Side-chain requirements of a minibinder against BPUM_2431

The surface covered by the binder consisted of a β-strand, a neighbouring helix and their adjoining loops on the UPF0735 ACT domain-containing protein BPUM_2431 of Bacillus pumilus. All structures and binding effects described here were computed rather than measured, and may be mistaken.

Target sequence: MKEETFYLVREDVLPDAMRKTLEVKKLLDRKKADSVADAVQQADLSRSAFYKYRDAVFPFYTMVKEQIITLFFHLEDRSGALSRLLQIVADSGCNVLSIHQTIPLQGRANVTLSISTAGMADDINTVMNQLRKLEFVEKVEILGSGA

Starting 74-residue minibinder: GRRRLRLRLRGTFPDGSDAEAVINLRVTPAELGRRAEALVRSAERRFRREPSRRRFQRLLIEVARAIERQARAR

A model of the two together, with the target as the first chain:
Amino acid sequence: MKEETFYLVREDVLPDAMRKTLEVKKLLDRKKADSVADAVQQADLSRSAFYKYRDAVFPFYTMVKEQIITLFFHLEDRSGALSRLLQIVADSGCNVLSIHQTIPLQGRANVTLSISTAGMADDINTVMNQLRKLEFVEKVEILGSGA
Amino acid sequence: GRRRLRLRLRGTFPDGSDAEAVINLRVTPAELGRRAEALVRSAERRFRREPSRRRFQRLLIEVARAIERQARAR
């Protein structure tokens, strides 16, 4: 069975487009750029090249260090609740690693969601506030962050 | 009445860690359940072809939306 394979490569031998991709990620991660368009211009990289390499080239510490947060939701069981919740998490730059939704009882369901915050555009409080504002979310809380 | 259905999407990320989604649903009717299972199986196949955290996330959203659309068709 063949899957994606990754290798460790020193920065000084990377082709320029790959190196600049890492710089764009750094600018965005550190809030030194307001948008992808801004970041790629600062790094002198085309937007298309950035998207070509974005999911292929990573700093080594990202491969070793992971910030994983577990969120717990009390939801009303209504159509579109799950898809909307997942989209907000995705739009924040977080990655969903696991999800468990219980069987709905009395019109309510619980969702446990483990997410990686390594790519998060804002802080976790901003994401939590967005999630709390959803009409079908009765409660959302952070259960743990890997400690 | 409504029935209970468990949808499970499983795979492995490139770093060897497990990707898992367990979504429990109440569905009426049984046809919706079979269609939801087919969508999950299709998503799992596509994920295995090009596994990544972003694809896993996109596939979860796609599956959730498709289930929602089928439930509303009733």

In the starting model, the binder's second strand paired with the target strand at Ile99 and Gln101. The binder's second helix lay alongside, placing Leu60, Ile61 and Ala64 against a hydrophobic patch formed by target Leu82, Leu86, Val96 and Ile99. Each variant was made from the best design so far, termed the current lead, and compared with it. Substitutions always refer to the binder.

In the presence of Gln57His/Glu68Asp, predicted binding was diminished. Binder Gln57 had hydrogen-bonded to the backbone of target Cys94 and Val96, and binder Glu68 to target Gly80 and Ser83. The variant could not be placed reliably on the target. A rigid ring and a shorter acid may have been unable to reproduce these bonds, but their effects were not separated.

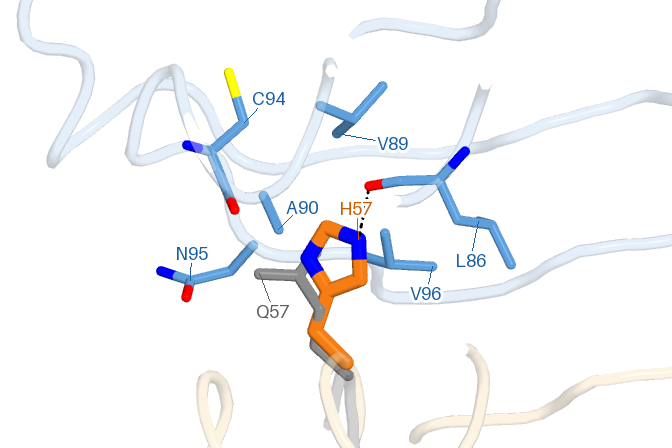
Gln57His near target Ala90, Cys94, Asn95 and Val96, with the old side chain in gray, the new one in orange and target residues in blue. Throughout, dashed lines are the polar contacts of just the one model drawn; the text follows the consensus of the predictions, so the two can differ.

With Ala64Ile, modelled binding improved relative to the starting design, and this variant became the current lead. Alanine had touched target Leu82 and Ser83, whereas isoleucine also reached Leu86 and Ile99, probably filling hydrophobic space between the target's helix and strand. The binder shifted as well: its Val22 gained backbone pairing with target Leu97, and its Asn24 replaced Glu20 as a partner of target Ile99.

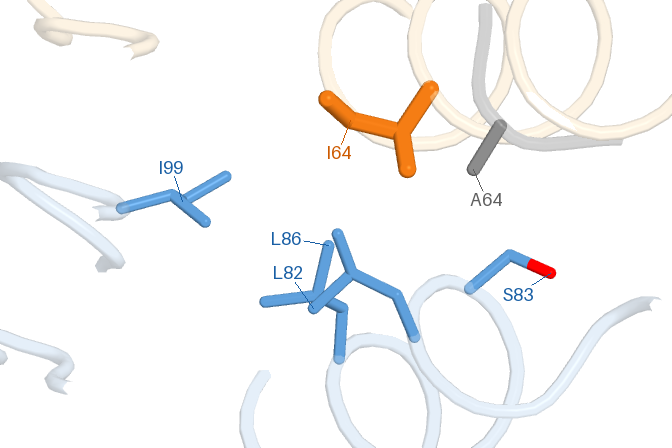
Ala64Ile among target Leu82, Ser83, Leu86 and Ile99.

The Asn24Glu/Arg26Trp variant was predicted to gain affinity and was carried forward. Binder Glu24 kept the strand pairing and added a hydrogen bond to target His100, a suitable partner for a carboxylate. Binder Trp26 lay against target Thr102 and Ile103, as arginine had, and added a hydrogen bond to the backbone of Gln101. Elsewhere, binder Arg2 formed a salt bridge with target Asp77. Either substitution, or both, could have produced the gain.

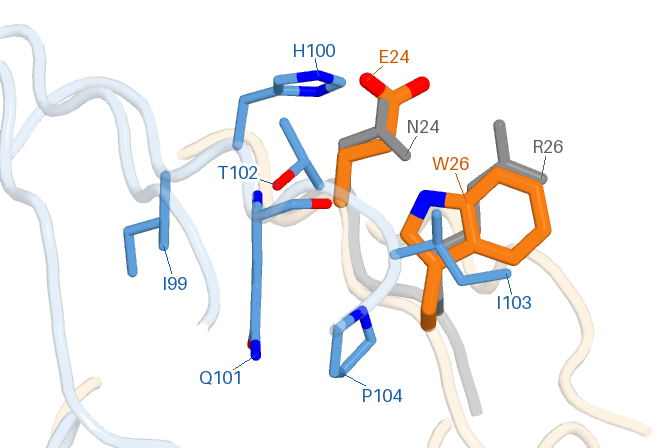
Asn24Glu/Arg26Trp along the target segment from Ile99 to Pro104.

Had Glu24Asp/Trp26Tyr been adopted, the target would have been held about equally tightly, according to the prediction, so the current lead was retained. Aspartate still bonded to target His100, and tyrosine still covered target Thr102 and Ile103, although it lacked tryptophan's bond to the Gln101 backbone. A shorter acid and a smaller aromatic ring thus seemed adequate.

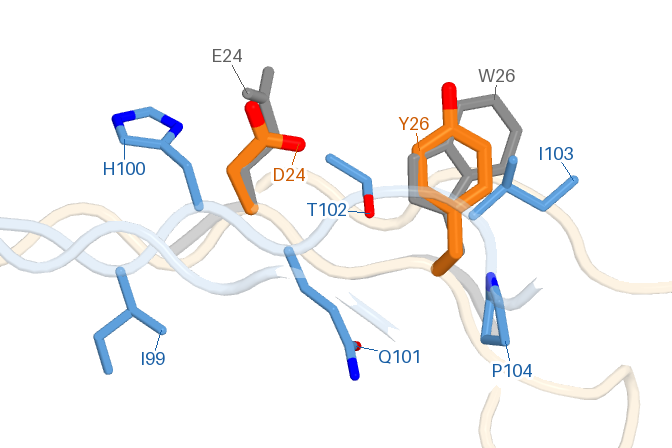
Glu24Asp/Trp26Tyr beside target His100, Gln101, Thr102 and Ile103.

In the presence of Trp26Tyr alone, computed binding appeared essentially unaffected, and tryptophan was kept. Tyrosine rested against target Gln101, Thr102 and Ile103, again without the hydrogen bond. This suggested that the bond was dispensable when an aromatic ring still covered that surface.

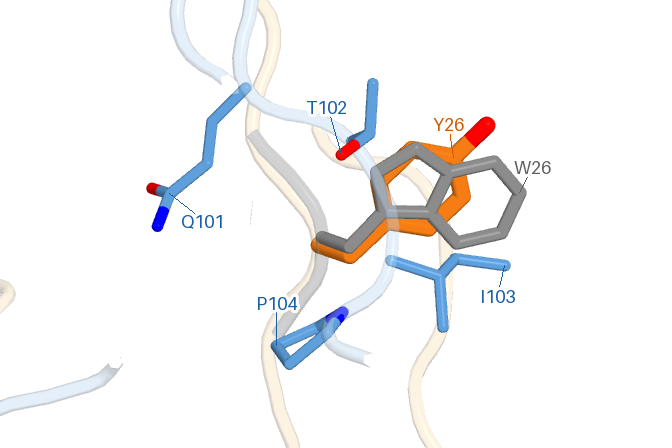
Trp26Tyr with target Gln101, Thr102, Ile103 and Pro104.

With Arg53Gln/Leu60Ile, predicted binding remained close to that of the current lead, which stayed in place. Glutamine made fuller contact with target Asn95 than arginine had, while isoleucine only grazed target Val96 and Ile99, against which leucine had packed. The two changes may each have been minor, or may have offset one another.

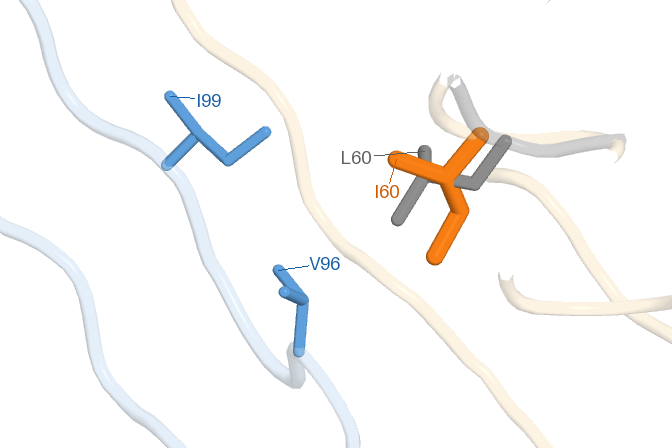
Leu60Ile next to target Val96 and Ile99.

The Leu25Lys variant was expected to lose a great deal of affinity and was discarded. Leucine had packed against target Gln101, whereas lysine formed a salt bridge with target Asp77. The binder moved, its Arg2 lost contact with target Asp77 and Pro104, and its Val22 no longer paired with target Leu97. The new charge pair therefore seemed to displace an existing one while disturbing the strand alignment.

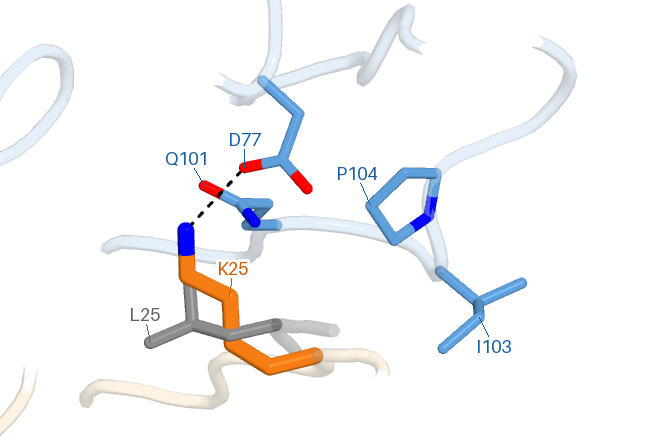
Leu25Lys near target Asp77, Gln101, Ile103 and Pro104, with the earlier binder superimposed on the new pose.

Had Gln57Val been adopted, the modelled hold on the target would have been far weaker. Valine touched target Ala90 and Asn95 but gave up glutamine's packing and backbone hydrogen bond at target Val96. This single substitution pointed to a need for a long polar side chain able to satisfy the target backbone, which valine's hydrocarbon side chain cannot do.

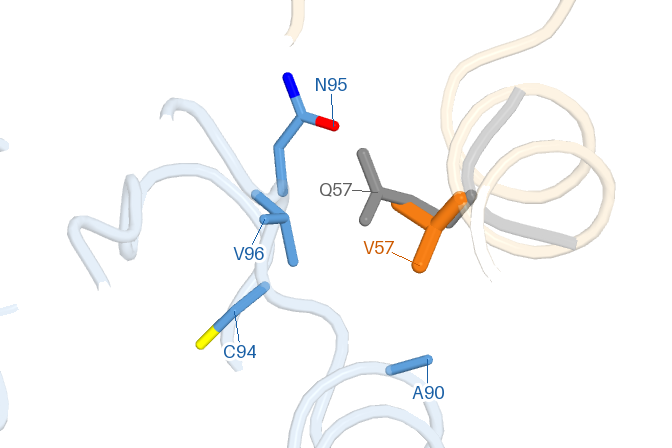
Gln57Val beside target Ala90, Cys94, Asn95 and Val96.

In the presence of Leu60Tyr/Arg65Gln, predicted binding was greatly diminished. Glutamine preserved arginine's contact with target Ser83. Tyrosine stayed against target Val96 but packed with Leu97 instead of Ile99, to whose backbone it now hydrogen-bonded. Binder Ile61 meanwhile lost contact with target Leu86 and Gln87. The bulky ring may have prevented the binder helix from seating properly, although it was not tested alone.

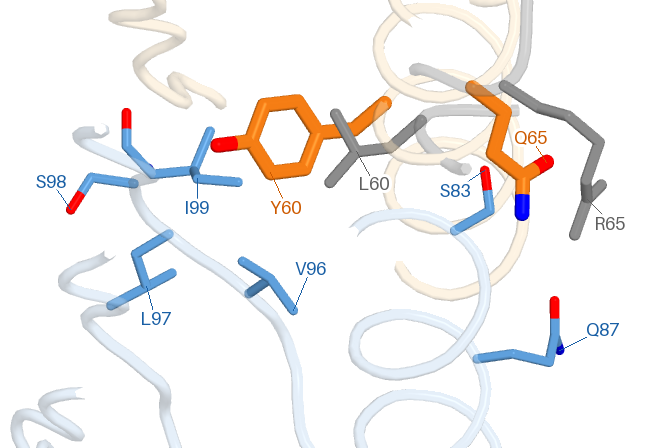
Leu60Tyr/Arg65Gln with target Ser83, Gln87 and the strand from Val96 to Ile99.

With Trp26Gly/Ile61Leu, computed binding deteriorated sharply relative to the current lead. No dependable arrangement of the complex emerged, so the new contacts were unknown. Glycine removed the ring that had covered target Thr102 and Ile103 and may have loosened the binder strand, while leucine altered the shape presented to target Leu86 and Gln87. The loss could not be assigned to either alone.

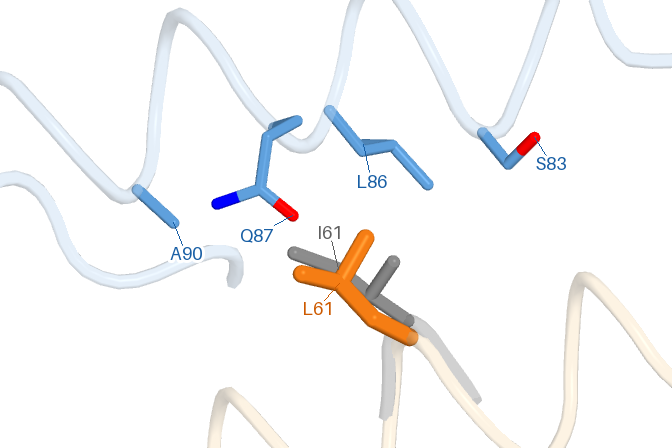
Ile61Leu near target Ser83, Leu86, Gln87 and Ala90.

The Gln57Val/Glu68Gln variant was predicted to lose much of its affinity, and its position on the target was likewise uncertain. Binder Glu68 had accepted hydrogen bonds from the backbone of target Ala81, Leu82 and Ser83, at the start of a helix, where free amide groups favour a negative charge. Glutamine lacks that charge, but because Gln57Val had already been very damaging alone, any additional cost remained unresolved.

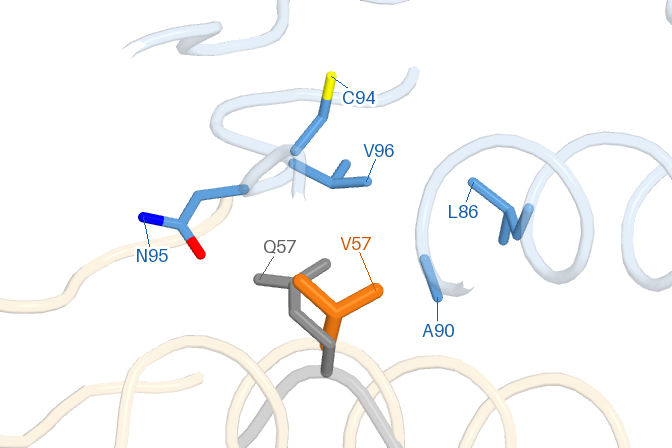
Gln57Val among target Leu86, Ala90, Cys94, Asn95 and Val96.

On adoption of Ala21Ile/Val22Pro, the target was expected to be held more tightly, and this variant became the current lead. Isoleucine packed against target Leu97, which alanine had scarcely reached. Proline, having no amide hydrogen, lost valine's backbone bond to target Leu97 but kept the bond to Ile99 and the contact with Ser98. Binder Ile23 and Trp26 also gained contacts with target Ile99 and Pro104, respectively. Added hydrophobic contact, a stiffer backbone or both could have accounted for the improvement.

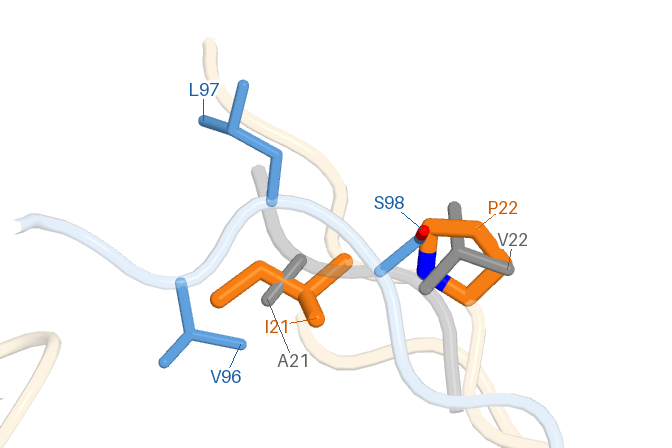
Ala21Ile/Val22Pro beside target Val96, Leu97 and Ser98.

In the presence of Arg53Gln/Ile61Val, modelled binding appeared little affected, and neither substitution was kept. Glutamine reached target Asn95, whereas arginine had made no consistent contact, and valine preserved isoleucine's packing against target Leu86 and Gln87. As before, the added contact with target Asn95 came with no net benefit.

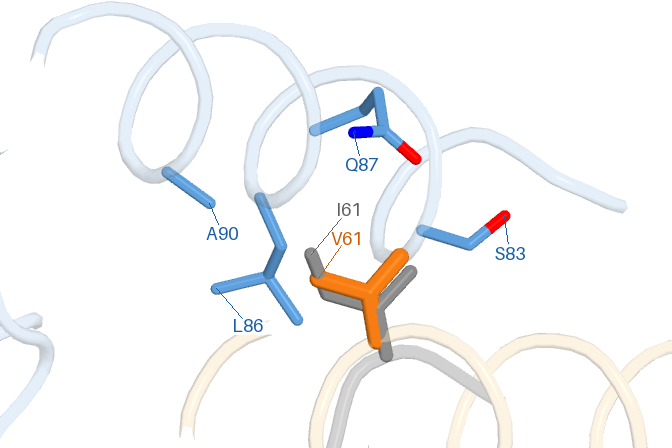
Ile61Val with target Ser83, Leu86, Gln87 and Ala90.

With Arg2Leu/Ile61Val, predicted binding persisted almost unchanged, leaving the current lead in place. Leucine retained arginine's contact with target Pro104 but could not form the salt bridge to target Asp77, and valine again met target Leu86 and Gln87. That salt bridge, made from a binder loop, therefore seemed inessential, and its loss alone was unlikely to explain the earlier Leu25Lys result.

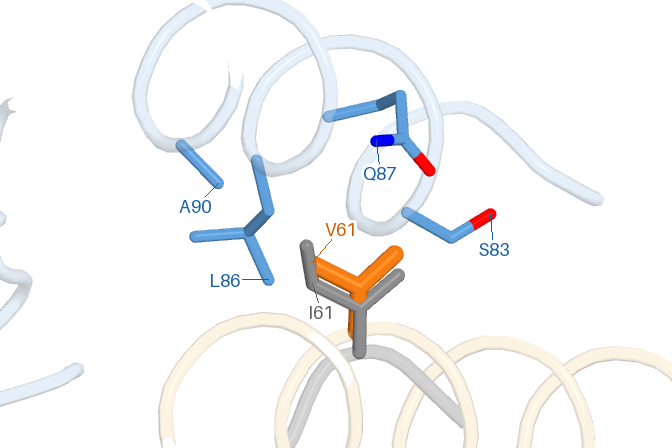
Ile61Val facing the target helix at Ser83, Leu86, Gln87 and Ala90.

The Trp26Leu/Arg65Ser variant was computed to lose affinity and was set aside. Leucine still touched target Thr102 and Ile103 but lacked tryptophan's reach to Pro104 and its side-chain bond to the Gln101 backbone. Serine lost arginine's hydrogen bond to target Gln87 and hardly met Ser83. Both smaller side chains covered less of the target, and either may have contributed.

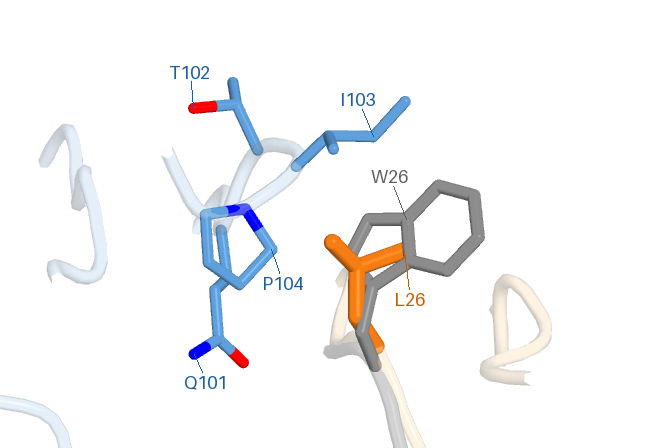
Trp26Leu beside target Gln101, Thr102, Ile103 and Pro104.

The best design overall carried Ala21Ile/Val22Pro/Asn24Glu/Arg26Trp/Ala64Ile. It was predicted to bind far better than the starting design, and its interface was modelled with confidence.

Final sequence: GRRRLRLRLRGTFPDGSDAEIPIELWVTPAELGRRAEALVRSAERRFRREPSRRRFQRLLIEVIRAIERQARAR

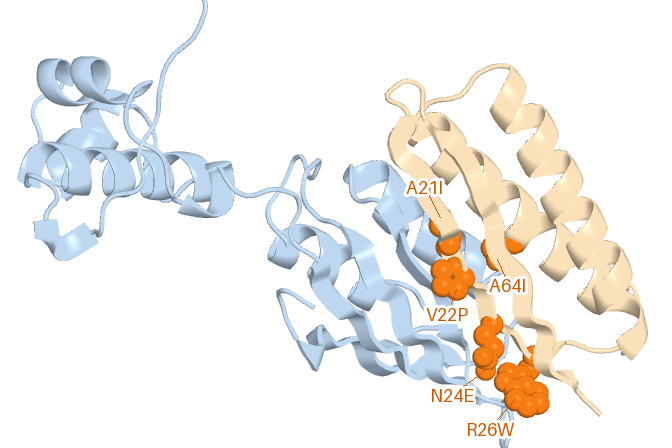
The final complex, with the target in pale blue, the binder in pale orange and side chains that differ from the start as orange spheres.

Taken together, the predictions favoured a binder that paired its strand with target Ile99 and Gln101 through positions 22 and 24, while its helix filled the adjacent hydrophobic patch. Along the binder strand, they favoured isoleucine at 21 together with proline at 22, an acid at 24 facing target His100, leucine at 25, and tryptophan or tyrosine at 26. Along the binder helix, they favoured glutamine at 57 to bond to the target backbone, medium-sized aliphatic residues at 60 and 61, and isoleucine over alanine at 64. Binder Arg65 and the helix-capping Glu68 seemed worth retaining, although neither was changed alone, whereas positions 2 and 53 appeared tolerant.

The predictions argued most directly against lysine at binder position 25 and valine at 57. With less certainty, because the substitutions came in pairs, they also disfavoured tyrosine at 60, a smaller non-aromatic residue at 26, histidine at 57, and a shortened or neutral side chain at 68.